Mutating a nanobody against a FeoA-like domain

The target is a ferrous iron transporter FeoA-like domain-containing protein from the Bacteroidota/Chlorobiota group. The binder is a nanobody, numbered sequentially along its chain.

Target sequence: MRLSEAPSNVELLVCEIRTGKEGKRKLNNLGIRTDELLLKISEAKWGPILVKPLSNGNSKIAIGRGIANKIEVSYDG

Starting nanobody: QVQLVESGGGLVQAEGSLRLSCLVSGDDFSTRVVGWYRQAPGKQREFVARITSGGFITYADSVRGRFTISKDNSKKTLYLQMGSLQPEDTAVYYCRLYKRPSYWGQGTQVTVSS

Modelled complex:
């Protein structure tokens, strides 16, 4: 499912990032990469999506919905 | 081909300790999220612990303070040190390599008697 549509407060496995090569590199530098975990913090219907990359633990990152639509995730729930 | 092989299960008295191992072959272990799950008879499989590629660790509330997850990238092995074991910890323990689809081991039985 798309990150924009995923539930909040569950650990999400990043399955695929469909941005361009530079967009993928920028996301990777922020700890958002294939086969890593994210925590989606907000359920807001509008505005940026807040996530916490769990590879290193402390940062919250705001992701625009256009980019979030290009990030495929999965979860066990 | 990816394989996960758990070991270290057995019968132990309450308050005892066990150390589980999971050998992962056929994948780049060091870059993966890996973890432990367990399933008691008649219950759904439940999360126990996980460790990310960068070393961030999460525990289920029921095991926090009693269990310790670790890994050795050079041996491609995931560990679970289980202390202060109680009968409620009796389950088959599975290791998981987080991919799509995830890979699972065959499980190792842990039985805690009172």
């Amino acid at each position: 499912m798309r990150l924009s549509e995923a539930p909040s407060n569950v650990e999400l496995l990043v399955c695929e990032i469909r941005t361009g090569k530079e967009g993928k590199r920028k996301l990777n530098n922020l700890g958002i990469r294939t086969d890593e975990l994210l925590l989606k913090i907000s359920e807001a219907k509008w505005g940026p999506i807040l996530v916490k990359p769990l590879s290193n633990g402390n940062s919250k990152i705001a992701i625009g919905r256009g980019i979030a639509n290009k990030i495929e995730v999965s979860y066990d729930g | 081909q990816v394989q996960l092989v758990e070991s270290g299960g057995g019968l132990v008295q309450a308050e005892g300790s066990l150390r589980l191992s999971c050998l992962v072959s056929g994948d780049d272990f060091s870059t993966r999220v890996v973890g432990w799950y367990r399933q008691a008879p008649g219950k759904q499989r439940e999360f126990v612990a996980r460790i990310t590629s960068g070393g961030f660790i999460t525990y289920a509330d029921s095991v926090r303070g009693r269990f310790t997850i670790s890994k050795d990238n050079s041996k491609k092995t995931l560990y679970l040190q289980m202390g202060s074991l109680q009968p409620e910890d009796t389950a088959v323990y599975y290791c998981r390599l987080y991919k799509r689809p995830s890979y699972w081991g065959q499980g190792t039985q842990v039985t805690v008697s009172s």

The target's site spans strands and loops. Its acidic residues Glu11, Asp35, Glu72 and Asp76 initially form salt bridges with binder Arg50, Arg32, Arg100 and Arg96, respectively. It also includes Glu36, the nonpolar Leu13, Cys15 and Leu37, and a loop from Leu54 to Gly57.

All structures and effects here are computed, not measured, and real binding may differ. Each mutant is made from, and compared with, the parent sequence, meaning the best design so far. Mutations are always in the binder.

Were the binder to carry V33E/F56H, how would it fare against the parent sequence? Prediction: likely worse. In the parent, CDR1 Val33 rests against target Glu36 and Leu37, and CDR2 Phe56 against target Leu54 and Gly57. The mutant cannot be placed reliably. A glutamate beside Glu36 may be repelled, but either mutation could be responsible.

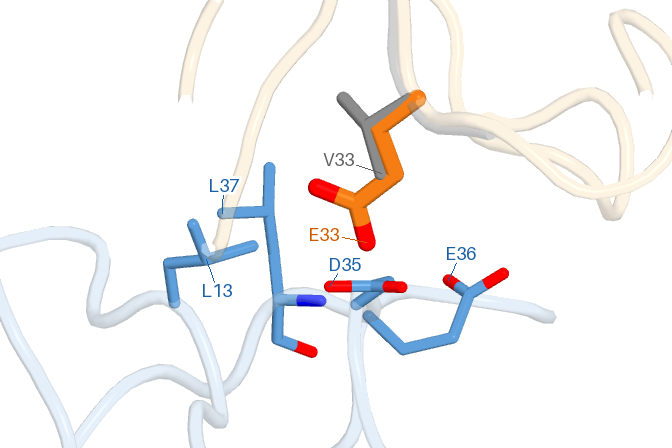
V33E overlaid on the parent's pose near target Asp35, Glu36 and Leu37, with the old side chain gray, the new one orange and target residues blue. Throughout, dashed lines are the polar contacts of just the one model drawn; only those that persist from model to model count as bonds in the text.

Is T52H, in CDR2, deleterious to binding? Prediction: no, it is highly advantageous. Thr52 touches target Leu54 and hydrogen-bonds to the Ser55 backbone. His52 lies against target Glu36, Leu37, Leu54 and Ser55, hydrogen-bonding to Glu36 and the Leu54 backbone. Its ring probably suits this spot by offering both a flat face and polar nitrogens.

The pose also shifts. Binder Ser53 gains a backbone hydrogen bond with target Glu36, and binder Phe56 moves from Leu54 to Ser55 and Asn56. Binder Val33 loses target Leu37, and binder Tyr37 its hydrogen bond to Asp76. This mutant becomes the parent sequence.

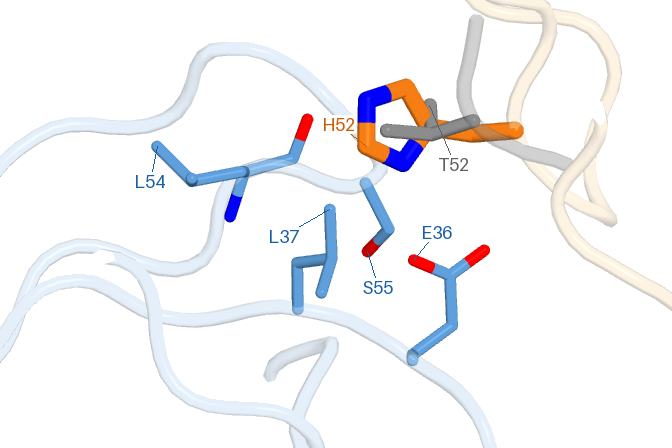
T52H with target Glu36, Leu37, Leu54 and Ser55.

Is R32Y, in CDR1, a neutral change? Prediction: yes, roughly neutral. Tyr32 leans against target Asp35 in place of the salt bridge, and binder Arg100 loses touch with target Ser74. That bridge appears replaceable, but the parent stays.

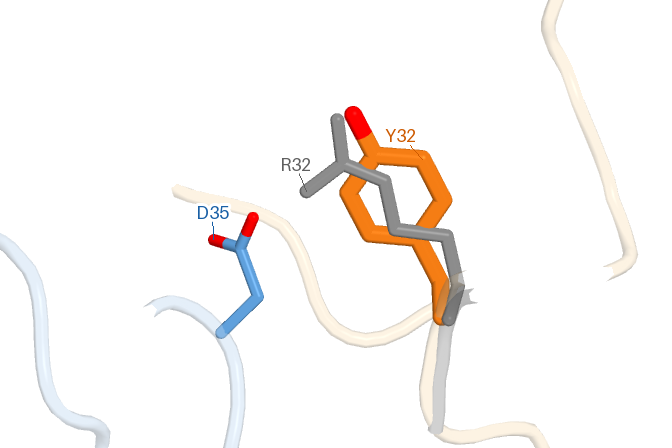
R32Y with target Asp35.

How would a binder carrying R100I/S102E in CDR3 fare? Prediction: likely far worse. Parent Arg100 contacts target Cys15 and Ser74 and pairs with Glu72, while Ser102 only grazes Asp76. No dependable complex emerges. Isoleucine cannot make polar bonds with its side chain, and Glu102 may repel Asp76; either could matter.

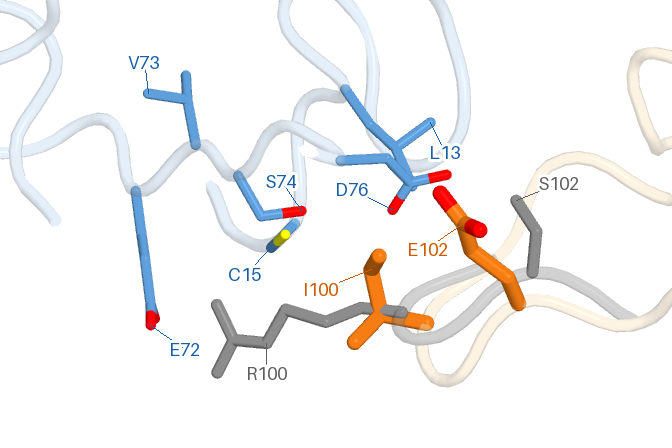
R100I/S102E overlaid on the parent's pose near target Cys15, Glu72, Ser74 and Asp76.

Does R100G harm binding? Prediction: yes, severely. Glycine removes the side chain that reaches target Cys15, Glu72 and Ser74, and the binder's placement becomes uncertain. Lost contact, a floppier CDR3 or both could explain this.

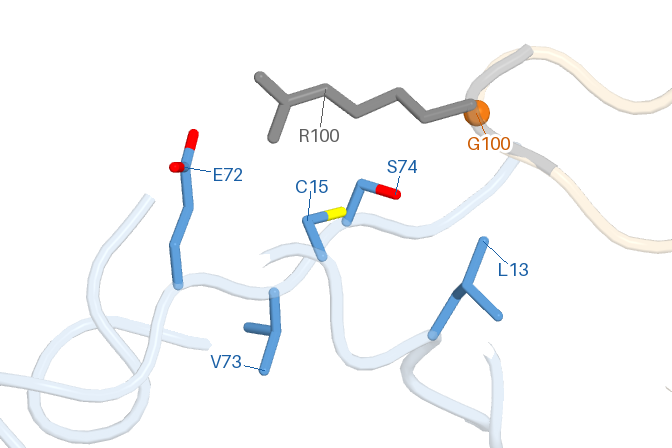
R100G overlaid on the parent's pose near target Cys15, Glu72 and Ser74.

Is V33K/H52Y neutral as far as binding goes? Prediction: no, it is strongly detrimental. Parent Val33 and His52 both contact target Glu36, and the mutant finds no convincing pose. Although lysine complements the acid's charge, the two larger side chains may crowd this spot.

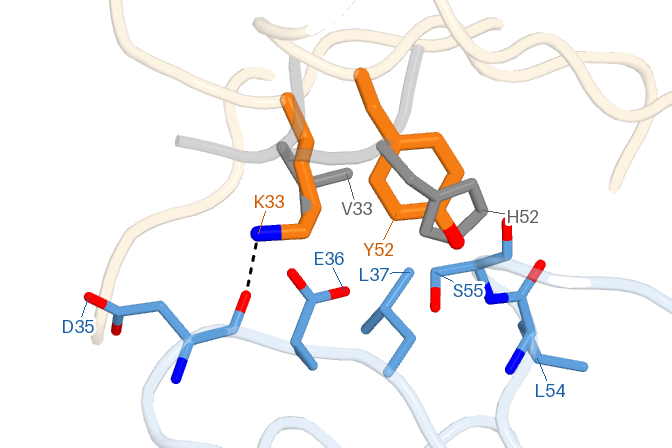
V33K/H52Y with target Asp35, Glu36, Leu37, Leu54 and Ser55.

With R50Y/R96L, how would the binder compare? Prediction: likely much worse. CDR2 Arg50 pairs with target Glu11 and touches Leu37, while CDR3 Arg96 pairs with Asp76. Neither replacement can form a salt bridge, which may be why no reliable pose appears, though their effects cannot be separated.

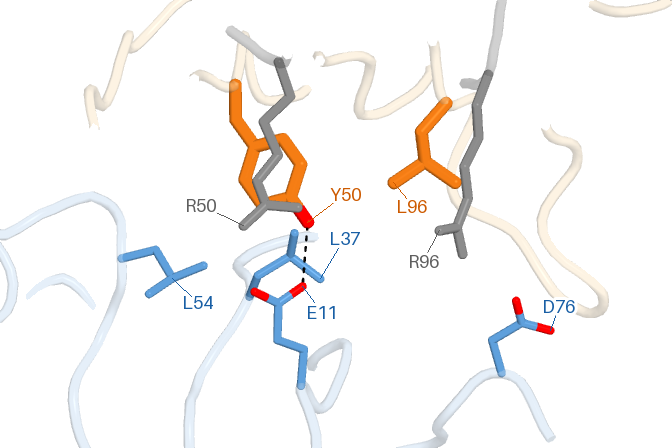
R50Y/R96L with target Glu11, Leu37, Leu54 and Asp76.

Is H52Y/S53G deleterious? Prediction: yes, strongly. Parent His52 and Ser53 both hydrogen-bond to target Glu36. The mutant has no trustworthy placement, plausibly because replacing the imidazole and removing the serine hydroxyl together undo the hold on that acid.

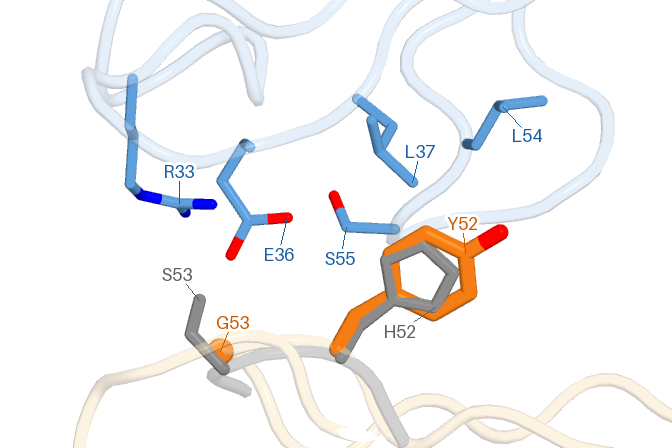
H52Y/S53G with target Glu36, Leu37, Leu54 and Ser55.

Does H52Y/R96Y leave binding unchanged? Prediction: no, it is very detrimental. Tyr52 still meets target Leu37, Leu54 and Ser55, but lacks histidine's hydrogen bonds to Glu36 and the Leu54 backbone. Tyr96 gives up the Asp76 salt bridge and makes no lasting contact, and binder Arg100 leaves target Ser74. A ring alone seems insufficient at position 52, although Tyr52 is never tested by itself.

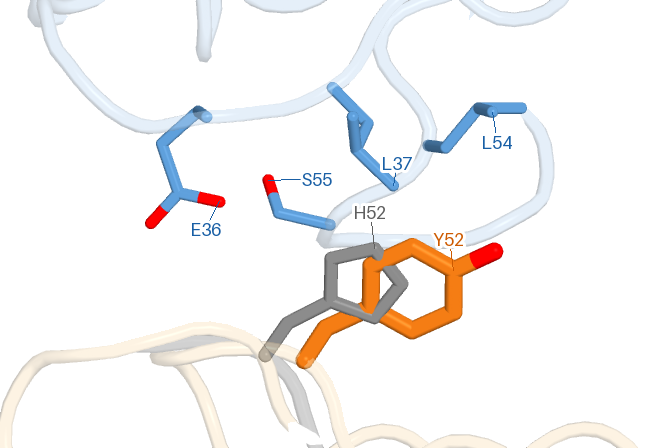
H52Y with target Glu36, Leu37, Leu54 and Ser55.

Were the binder to carry R50H/F56Y, how would it fare? Prediction: likely worse. His50 keeps target Leu37 but trades the Glu11 salt bridge for a hydrogen bond to the Asp35 backbone. Tyr56 leaves the target's Ser55 to Gly57 stretch for Arg33.

In this shifted pose, binder Val33 moves from Glu36 to Asp35, and framework Tyr37 and Phe47 reach target Glu11 and Leu37, respectively. Binder Arg32 loses its salt bridge, and His52 loses Leu37. The new contacts apparently fail to repay the losses.

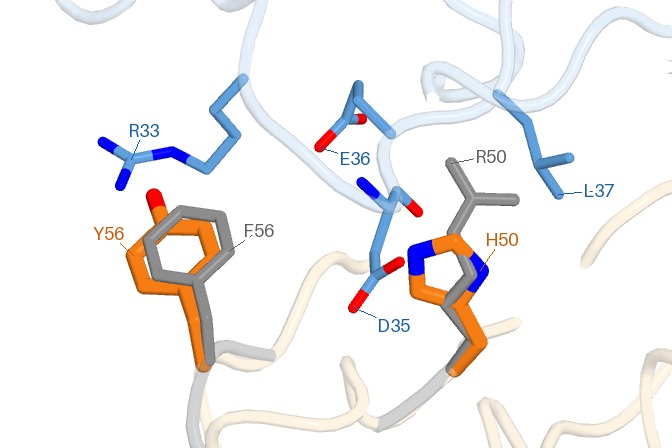
R50H/F56Y near target Arg33, Asp35, Glu36 and Leu37, with the parent overlaid on the new pose.

Is V33Y/F56Y harmful to binding? Prediction: yes, very. Parent Val33 sits against target Glu36, and Phe56 along Ser55, Asn56 and Gly57. The mutant's position is unresolved. Tyrosine adds only a hydroxyl at 56 but considerable bulk at 33, making crowding there the likelier cause.

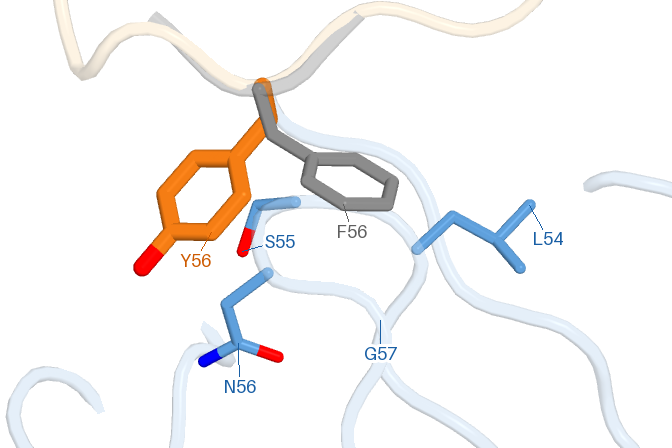
F56Y overlaid on the parent's pose near target Leu54, Ser55, Asn56 and Gly57.

Is S53T/R100K a neutral change? Prediction: no, it is beneficial. Thr53 preserves serine's hydrogen bonding with target Glu36 and also nestles against it, presumably through the extra methyl group. Lys100 retains arginine's contacts with target Cys15 and Ser74 and the Glu72 salt bridge. The visible gain is at 53, but neither mutation is tested alone. Both enter the parent sequence.

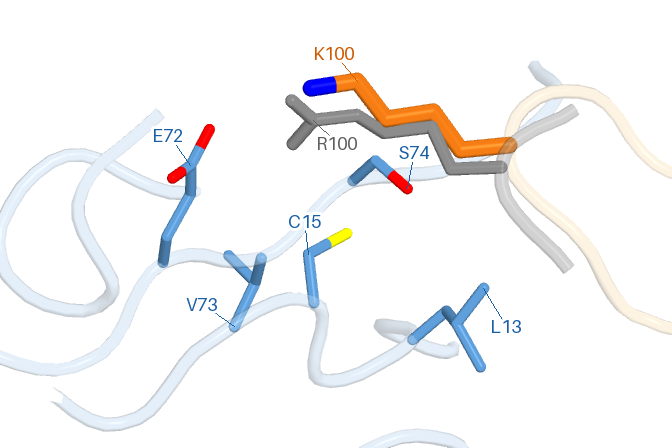
R100K with target Cys15, Glu72 and Ser74.

How would F56Y fare on its own? Prediction: likely on par with the parent sequence. Tyr56 covers target Ser55, Asn56 and Gly57 just as phenylalanine does, and its hydroxyl gains no evident partner. This suggests that the earlier setbacks involving F56Y owe more to His50 and Tyr33. The parent is kept.

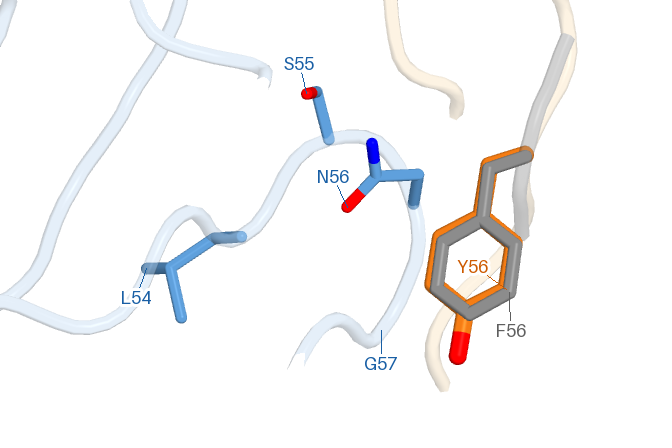
F56Y with target Leu54, Ser55, Asn56 and Gly57.

Is F56Y/K100S deleterious? Prediction: no, it is about neutral. Tyr56 keeps target Ser55 and Gly57 but loses Asn56. Ser100 gives up Cys15 and the Glu72 salt bridge and instead hydrogen-bonds to target Ser74. Positive charge therefore seems optional at 100; unlike glycine, serine still offers a polar side chain. The parent remains.

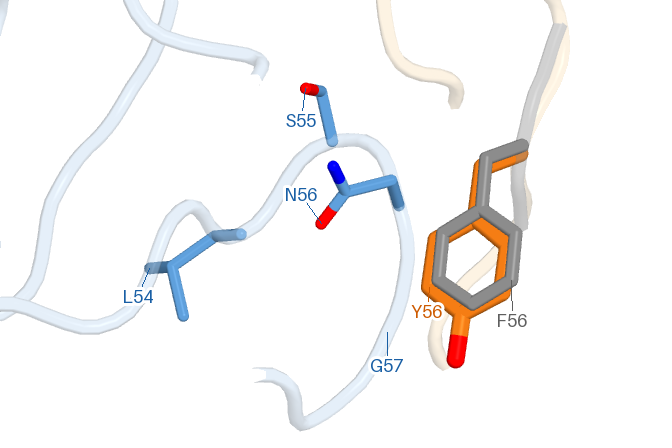
F56Y beside the target loop of Leu54, Ser55, Asn56 and Gly57.

Is F56Y/Y98W neutral for binding? Prediction: no, it is beneficial. Tyr56 keeps phenylalanine's contacts. In CDR3, Trp98 lies against target Leu37, as Tyr98 does in the parent, and binder Val33 regains Leu37. Since F56Y alone is neutral, tryptophan probably supplies the gain, perhaps by covering the leucine more fully. Both mutations are carried forward.

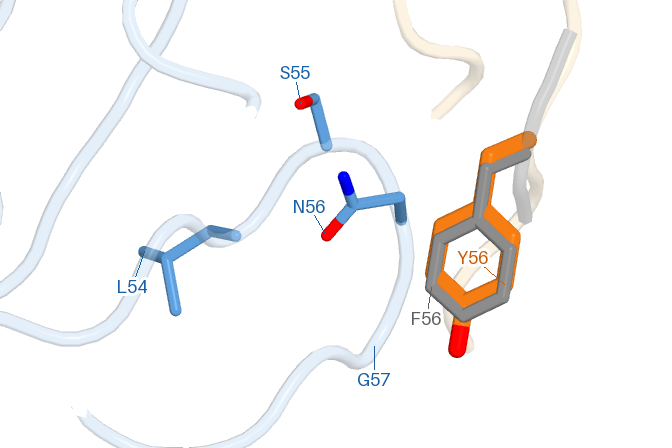
F56Y with target Leu54, Ser55, Asn56 and Gly57.

Were the binder to carry T53G, how would it fare? Prediction: likely worse. Thr53 hydrogen-bonds to target Glu36 through both backbone and side chain and fits against it, whereas Gly53 hardly reaches it. This supports a role for a small hydroxyl-bearing side chain here, and the parent stands.

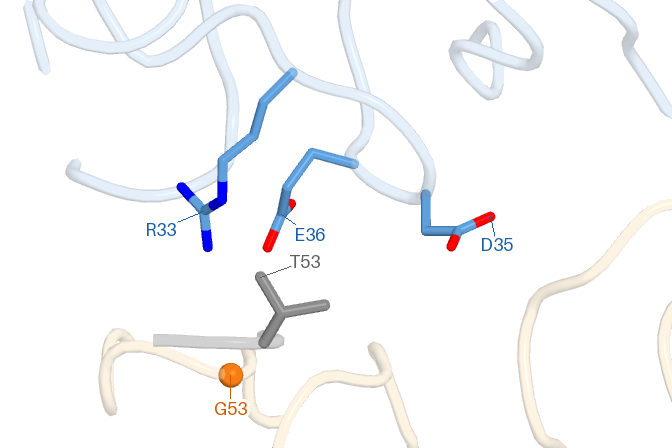
T53G with target Arg33, Asp35 and Glu36.

The best design overall carries T52H/S53T/F56Y/Y98W/R100K. It is predicted to bind far better than the starting nanobody, with moderate confidence in the modelled interface.

Final sequence: QVQLVESGGGLVQAEGSLRLSCLVSGDDFSTRVVGWYRQAPGKQREFVARIHTGGYITYADSVRGRFTISKDNSKKTLYLQMGSLQPEDTAVYYCRLWKKPSYWGQGTQVTVSS

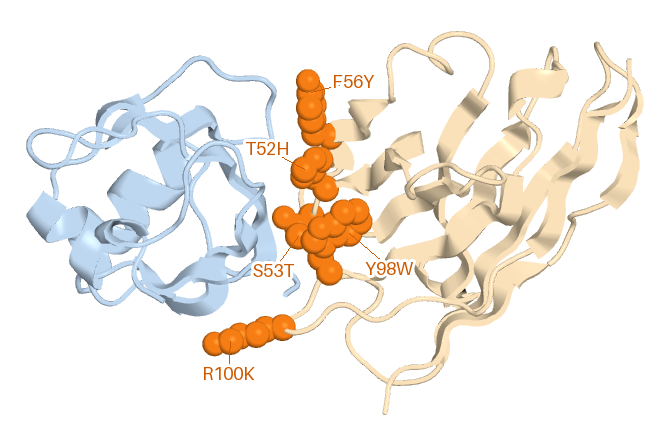
The final complex, with the target pale blue, the binder pale orange and side chains that differ from the start as orange spheres.

The predictions favor a binder centered on target Glu36 and Leu37. Histidine at binder position 52 links these to the target's Leu54 loop, while threonine at 53 adds hydrogen bonding and close contact with Glu36. Compact Val33 and broad Trp98 provide nonpolar cover for Leu37, and either phenylalanine or tyrosine at 56 suits the Ser55 to Gly57 stretch.

Around this center, the predictions favor keeping Arg50 and Arg96 opposite target Glu11 and Asp76, though these are only changed alongside other mutations. Position 32 accepts arginine or tyrosine, and position 100 a polar side chain that engages target Glu72 or Ser74. The clearest thing to avoid is glycine at 53 or 100. On the weaker evidence of double mutants, the predictions also discourage charged or bulky residues at 33, tyrosine at 52, and Ile100 combined with Glu102.